Mutating a minibinder against a Cupriavidus LuxR family regulator

The starting design is a helical minibinder of 94 residues that rests mainly its third and fourth helices against the target, a LuxR family transcriptional regulator from Cupriavidus.

Target sequence: MRKFNISVVLADDTPLMLSGLKCALNSISKITILASCETSQELFGTLADIKCDVVVTNYAIRGSESGDGLAYLSRLRRLHPDVKIVVLTSYKQPAIIKSVLALGVSAIVAWHDDAAEVITAILVSSAGGEYVSPQVRTALACFQSDIEQPQQLSPRESEVMRLYISGMTIGEIAALLKKGKQTISCQKMSAMRKLGIKSNADLIRYGLDSSVGQH

Starting design: SNEEENRRLVREVLEILRRGEDVEPALIEIAVLAARNVRSTLGRITLRLMAEEVASGGMSMRQLKYDMRKYAEQAIEDDDVRERLLELISRLPD

Co-folded model of the target and the binder:
């Protein structure tokens, strides 16, 4: 069934970026922006109250997931499986991109892409298709070719990773940071995915390389 | 071309900021550096909106710094330019 009007909810933790997205999309008559959300709590509250076709969201926003983008997107997919998700991201690392796609999001667009790519992603996603922008596609195609680019971990992910590499257990980190063990484990797994690390053995090898000045 | 669009954006941003009262010179420097180096349409739109917020004085410096850092991280592709923007932003008063 063709749609003549596509309802969209925007999610980003900065008002400026939300305003930029609104402005970019405002000229497209097929797109109606129903709401803009600055936190994951606000987004989930909005989706409980209104029905929309597409959510356009930054990879990670502030909220109950403590900046864990994969946990946030996984929850969004689980709670609202009928909503199409378009992810805006600055991350180009193949492991992160592959993890986001594996969650079943409808599209991934890089923030550096033209605004037309966001519009295309919304249109394709609303029609039930999948879309990967040229910048994201290039990152995937170069997966095997180069030394891993520095991956930008969240502050919490960086903290958890440092503590884990230093030899602390998940339980010890959870006690130290006053968080649940599941939360710490998810943050560690999110960091491993962002760094392209598949196992604890690889994590230890990566950590030893990062600490070469200590050895 | 990106060069032509960026020259136009610099002029537009400066005109917007001229309307503001006592705009911090560092904010002008930040906006011009960003305008010269942004390459996406979404990034250009967002920068004009940032200049309007600066000129109107309607956003607190704390919120403005947060938004500008996110902008630099997301919209500016050149690593050296991004790091310079972040440095300039960090020098702004709270």
């Amino acid at each position: 069934m063709r749609k003549f009007n596509i309802s969209v909810v925007l999610a980003d933790d900065t008002p400026l970026m939300l305003s930029g997205l609104k402005c970019a999309l405002n000229s497209i008559s097929k797109i109606t922006i129903l709401a803009s959300c600055e936190t994951s709590q606000e987004l989930f509250g909005t989706l409980a109250d209104i029905k929309c076709d597409v959510v356009v969201t930054n990879y990670a926003i502030r909220g109950s997931e403590s900046g864990d983008g994969l946990a946030y997107l996984s929850r969004l997919r689980r709670l609202h499986p009928d909503v199409k998700i378009v992810v805006l991201t600055s991350y180009k690392q193949p492991a992160i991109i592959k993890s986001v796609l594996a969650l079943g999001v409808s599209a991934i667009v890089a923030w550096h892409d033209d605004a037309a790519e966001v519009i295309t992603a919304i249109l394709v996603s609303s029609a039930g298709g999948e879309y990967v922008s040229p910048q994201v596609r290039t990152a995937l195609a170069c997966f095997q070719s180069d030394i891993e680019q520095p991956q930008q971990l969240s502050p919490r992910e960086s903290e958890v990773m440092r503590l884990y590499i230093s030899g602390m257990t998940i339980g010890e980190i959870a006690a130290l940071l006053k968080k649940g063990k599941q939360t710490i484990s998810c943050q560690k797994m999110s960091a491993m995915r962002k760094l392209g690390i598949k196992s604890n053995a690889d994590l230890i090898r990566y950590g030893l390389d990062s600490s070469v000045g200590q050895h | 071309s990106n060069e032509e669009e960026n020259r136009r954006l610099v002029r537009e941003v400066l005109e917007i900021l001229r309307r503001g009262e006592d705009v911090e010179p560092a904010l002008i420097e930040i906006a011009v550096l960003a305008a010269r180096n942004v390459r996406s349409t979404l990034g250009r739109i967002t920068l004009r909106l940032m200049a309007e917020e600066v000129a109107s004085g309607g956003m607190s410096m704390r919120q403005l710094k947060y938004d500008m850092r996110k902008y630099a991280e997301q919209a500016i592709e050149d690593d050296d330019v991004r790091e310079r923007l972040l440095e300039l932003i960090s020098r702004l008063p709270d």

Binder helix 3 lays L42, I45, T46, L49 and M50 along a largely nonpolar stretch of the target, from L16 to A24. Helix 4 shares part of that surface and reaches target loops around T14 and W111. All structures here come from a model, and the binding effects are predicted from those interfaces, not measured. Each mutant is built from the best binder so far, called the parent, and compared with it.

1. What does D67A do to a helix 4 aspartate that lies against target T14 and L16 and hydrogen bonds to the L16 backbone? Result: Predicted affinity decreases. Alanine only grazes those residues, and binder T41 also loses its hydrogen bond to target D114. The carboxylate probably helps hold the binder in position.

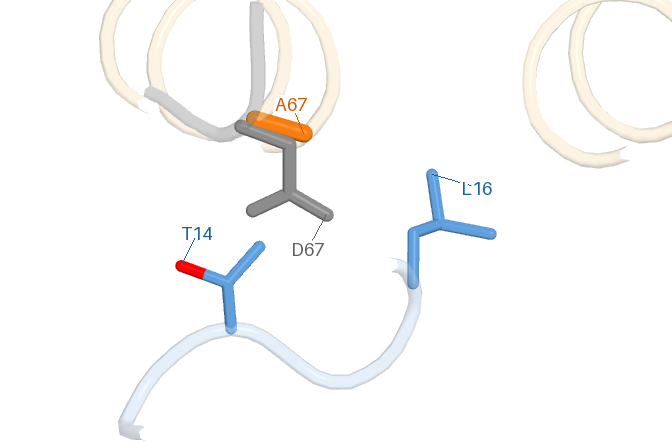
D67A near target T14 and L16, with the old side chain gray, the new one orange and target residues blue. Only one of the repeated predictions is pictured each time, with dashes for its possible hydrogen bonds; the text counts only contacts that most of the models share.

2. Binder Y66 hydrogen bonds to target D13 and rests against D13, T14 and R62. What happens when Y66F removes its hydroxyl? Result: Predicted affinity is about the same, and the parent stays. Phenylalanine still covers target D13 and T14, suggesting that the hydrogen bond adds little.

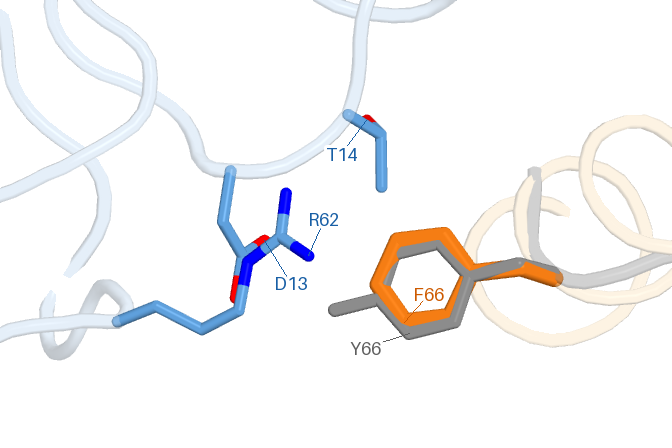
Y66F beside target D13, T14 and R62.

3. How does Q74K fare, replacing a helix 4 glutamine that contacts target M17 and W111 and hydrogen bonds to N58, W111 and, through its backbone, H112? Result: Predicted affinity increases greatly, and this mutant becomes the parent. Lysine gives up those hydrogen bonds but keeps the packing and forms a salt bridge with target D12. Its long chain and charged tip likely suit a nonpolar patch with an acid nearby.

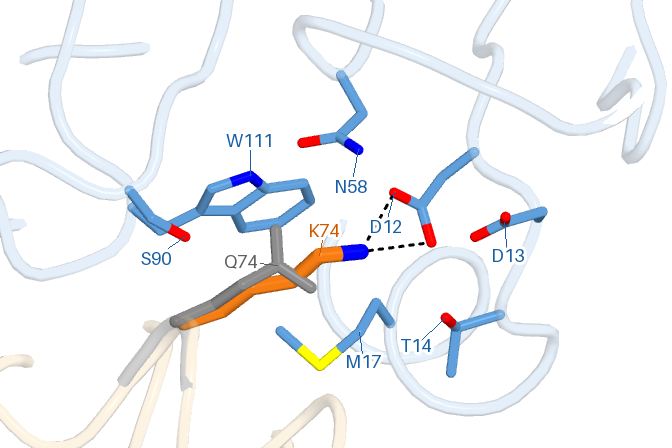
Q74K among target D12, M17, N58 and W111.

4. What follows from T46E/K74Q, given that T46 in binder helix 3 touches target L16 and M17, and binder K74 pairs with target D12? Result: The pair is predicted to weaken binding severely, and the mutant cannot be placed reliably on the target. Undoing the lysine gain probably hurts, as may putting a charge against nonpolar residues, but the glutamate's share is uncertain.

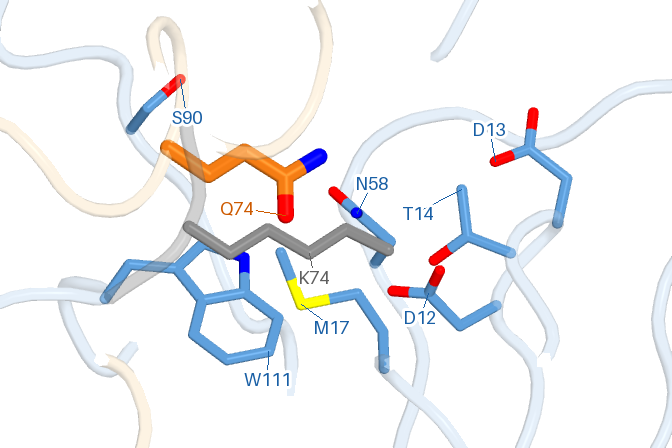
K74Q with target D12, M17, N58 and W111.

5. Binder I45, in helix 3, sits on target C23 and A24. What does I45W change? Result: Predicted affinity decreases sharply. Tryptophan meets the same residues, so the contacts do not explain the loss, though the ring may be too bulky for this spot.

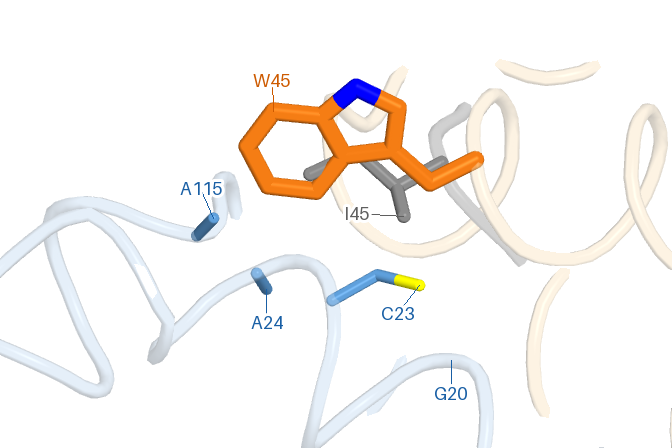
I45W against target C23 and A24.

6. What about R82A, at a helix 5 position with no consistent target contact? Result: Predicted binding is essentially unchanged, and arginine stays. Alanine makes no lasting contact either, as fits a position outside the core interface.

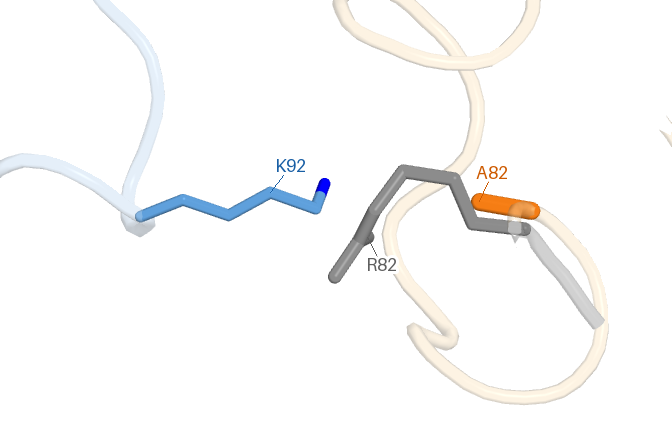
R82A shown with target K92.

7. In helix 3, binder T41 touches target A115 and hydrogen bonds to D114 through both backbone and side chain. How does T41V compare? Result: It is predicted to weaken binding. Valine loses the bonds and only brushes both residues. Since it resembles threonine in size and shape, the missing hydroxyl is the likely cause.

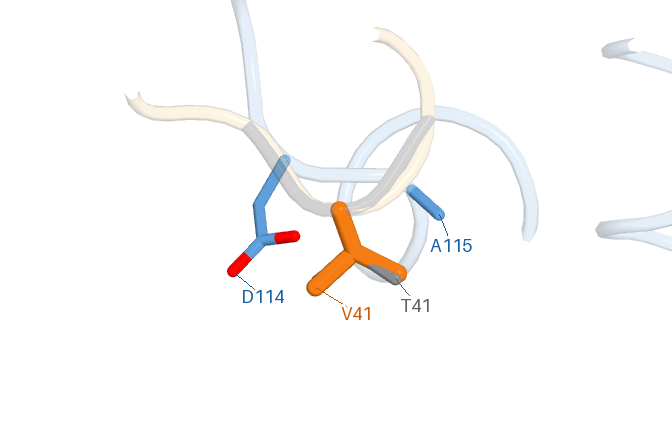
T41V next to target D114 and A115.

8. What does Y66W/A75F do in helix 4, where the tyrosine hydrogen bonds to target D13 and touches T14, while the alanine hardly reaches target H112? Result: Predicted affinity increases, and both mutations enter the parent. Binder F75 settles against target M17 and W111, whereas binder W66 makes only light contact with target D13 and T14. The added nonpolar packing is a plausible reason, but neither mutation is tested alone.

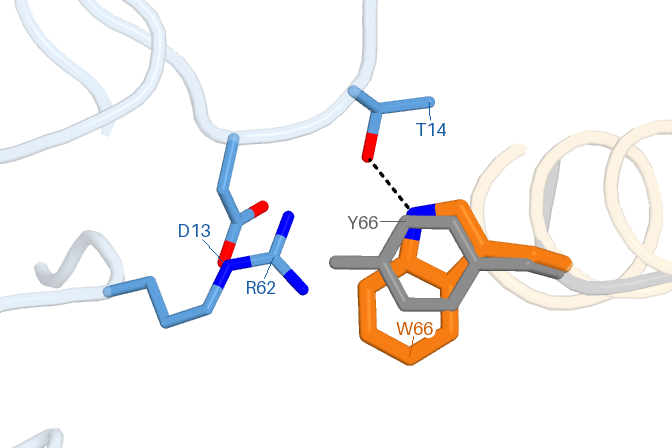
Y66W near target D13, T14 and R62.

9. Binder K70, in helix 4, only skims target T14 and M17. What comes of shortening it with K70S? Result: Predicted affinity holds about level, so the parent is kept. Serine fits against target T14, and the lysine's length and charge appear dispensable.

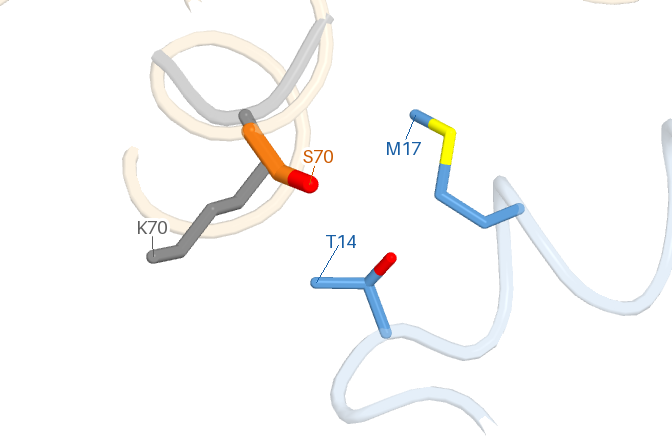
K70S beside target T14 and M17.

10. How does L42T/M50K/E73S fare? The leucine nestles among target G20, L21, W111 and A115, the methionine covers target L16, and the glutamate just reaches target S90. Result: Predicted affinity decreases steeply, and no dependable binding arrangement emerges. Making two nonpolar helix 3 contacts polar probably disrupts the interface, although no single mutation can be blamed.

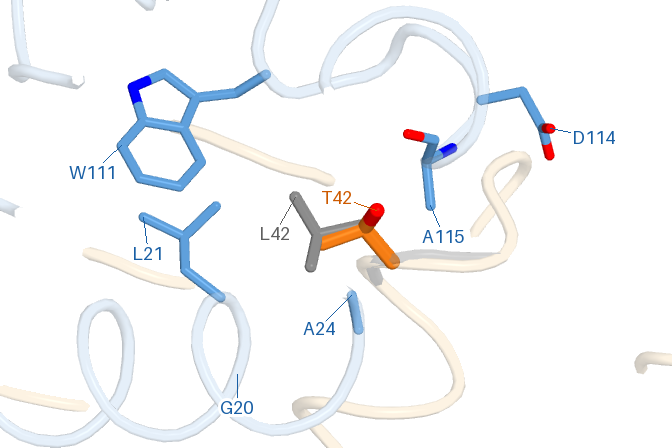
L42T overlaid on the parent's pose, among target G20, L21, W111 and A115.

11. What happens with T41S/K74N/D79M? The threonine hydrogen bonds to target D114 and the A115 backbone, the lysine pairs with target D12, and the aspartate in helix 5 has no regular target partner. Result: The mutant is predicted to strengthen binding and becomes the parent. Serine bonds to the target A115 backbone and, through its own backbone, to D114. Asparagine loses the salt bridge but still lies on target M17 and W111, adding a backbone-to-backbone hydrogen bond with H112. Methionine finds no steady contact. The salt bridge thus seems replaceable in this setting, but the contacts do not reveal which mutation brings the gain.

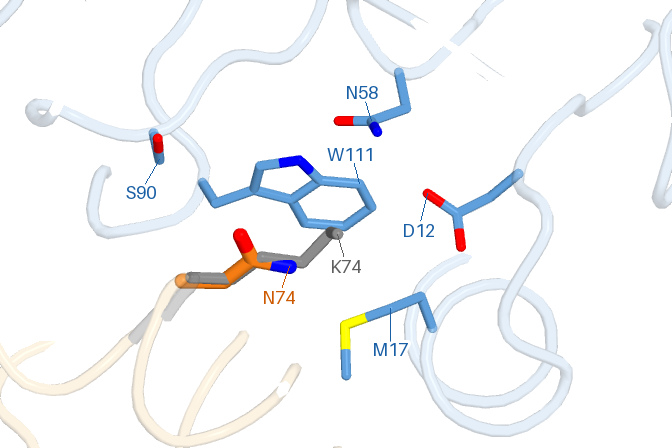
K74N among target D12, M17, N58 and W111.

12. Binder L42 now rests on target L21, W111 and A115. What is the effect of L42W? Result: Predicted affinity decreases. Tryptophan reaches further, to target L88 and V118, but binder S40 loses contact with target H112, and binder S41 loses its bond to target A115. The larger ring seems to gain contacts by displacing its neighbours.

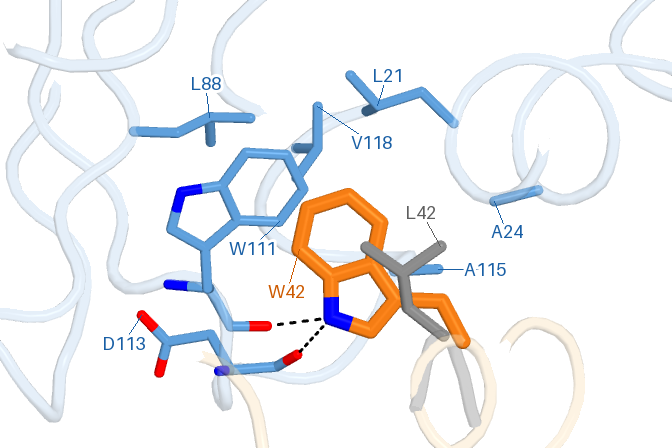
L42W amid target L21, L88, W111, A115 and V118.

13. And L42W/F75L, which makes the same replacement while shrinking the phenylalanine that lies on target M17 and W111? Result: This pair is also predicted to weaken binding. Tryptophan hydrogen bonds to the backbones of target W111 and D113, while leucine retains only target M17. The same contacts of binder S40 and S41 disappear, so a smaller residue at 75 apparently does not relieve the disturbance.

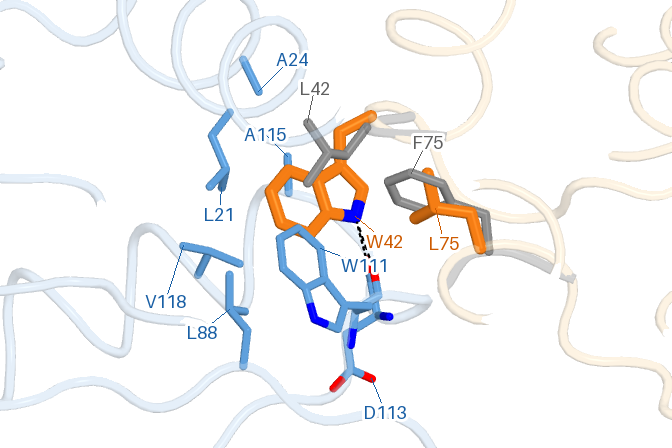
L42W/F75L with target L21, A24, W111, D113 and A115.

14. Binder T46 and D67 both touch target L16, from helices 3 and 4. What does T46I/D67E do? Result: Predicted affinity hardly moves, and neither mutation is kept. Isoleucine spreads over target L16, M17 and G20, while glutamate contacts target T14 and L16 and bonds to the L16 backbone. These and other added contacts may be offset by lost hydrogen bonds, from binder S41 to target D114 and from binder W66 to target T14.

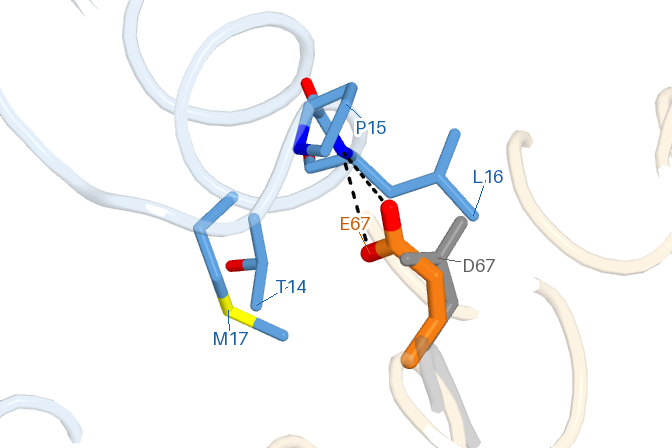
D67E alongside target T14, P15, L16 and M17.

15. How does E73L/R82E compare, where the helix 4 glutamate grazes target S90 and K92, and the helix 5 arginine now lies against the similarly charged K92? Result: Predicted binding stays much the same, and the parent is retained. Leucine touches target R205 and bonds to it through its own backbone, while the new glutamate forms a salt bridge with R205 and contacts target A201. These peripheral contacts may be too exposed to water to add much.

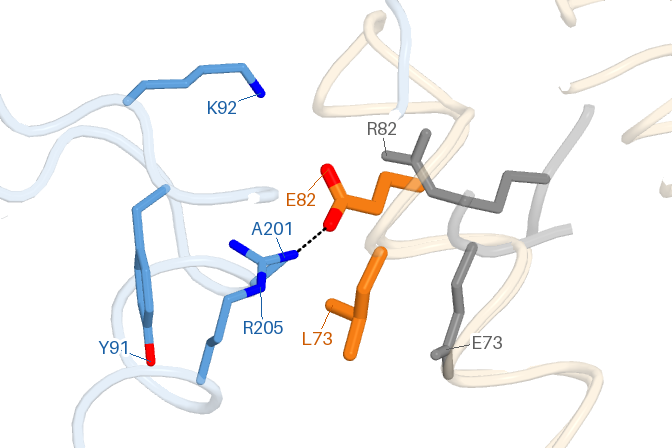
E73L/R82E near target K92, A201 and R205.

The best design overall is mutant 11, which differs from the start by T41S/Y66W/Q74N/A75F/D79M. Its predicted affinity is far higher than the starting design's, and its interface is modelled with confidence.

Final design: SNEEENRRLVREVLEILRRGEDVEPALIEIAVLAARNVRSSLGRITLRLMAEEVASGGMSMRQLKWDMRKYAENFIEDMDVRERLLELISRLPD

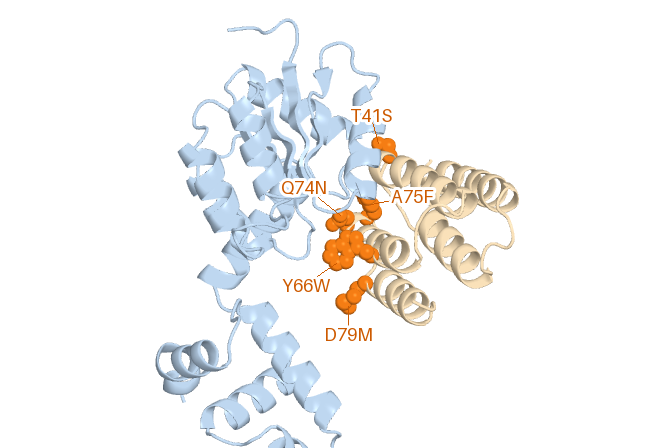
The final complex, with the target pale blue, the binder pale orange and side chains that differ from the start as orange spheres.

What does this target want from a binder? The predictions favor a largely nonpolar helix 3 face of moderately sized side chains, with binder L42 on target L21, W111 and A115, binder I45 on target C23 and A24, and binder T46 and M50 on target L16. At binder position 41, they favor a small hydroxyl-bearing residue beside target D114 and A115.

On helix 4, they favor an acidic residue at 67 near the target L16 backbone, and coverage of target M17 and W111 by binder positions 74 and 75. Lysine does much better than glutamine at 74, while asparagine there and phenylalanine at 75 are supported only in combination with other mutations. Position 66 accepts each aromatic residue tried, and changes at 70 and 82, or leucine at 73, make little difference in the mutants tested.

The predictions argue against tryptophan at binder 42 or 45, valine at 41 and alanine at 67. With less certainty about individual positions, they also disfavor adding polar or charged groups to the nonpolar face of helix 3. Extra contacts alone do not ensure higher predicted affinity, especially when they come at the cost of those made by binder S40 and S41.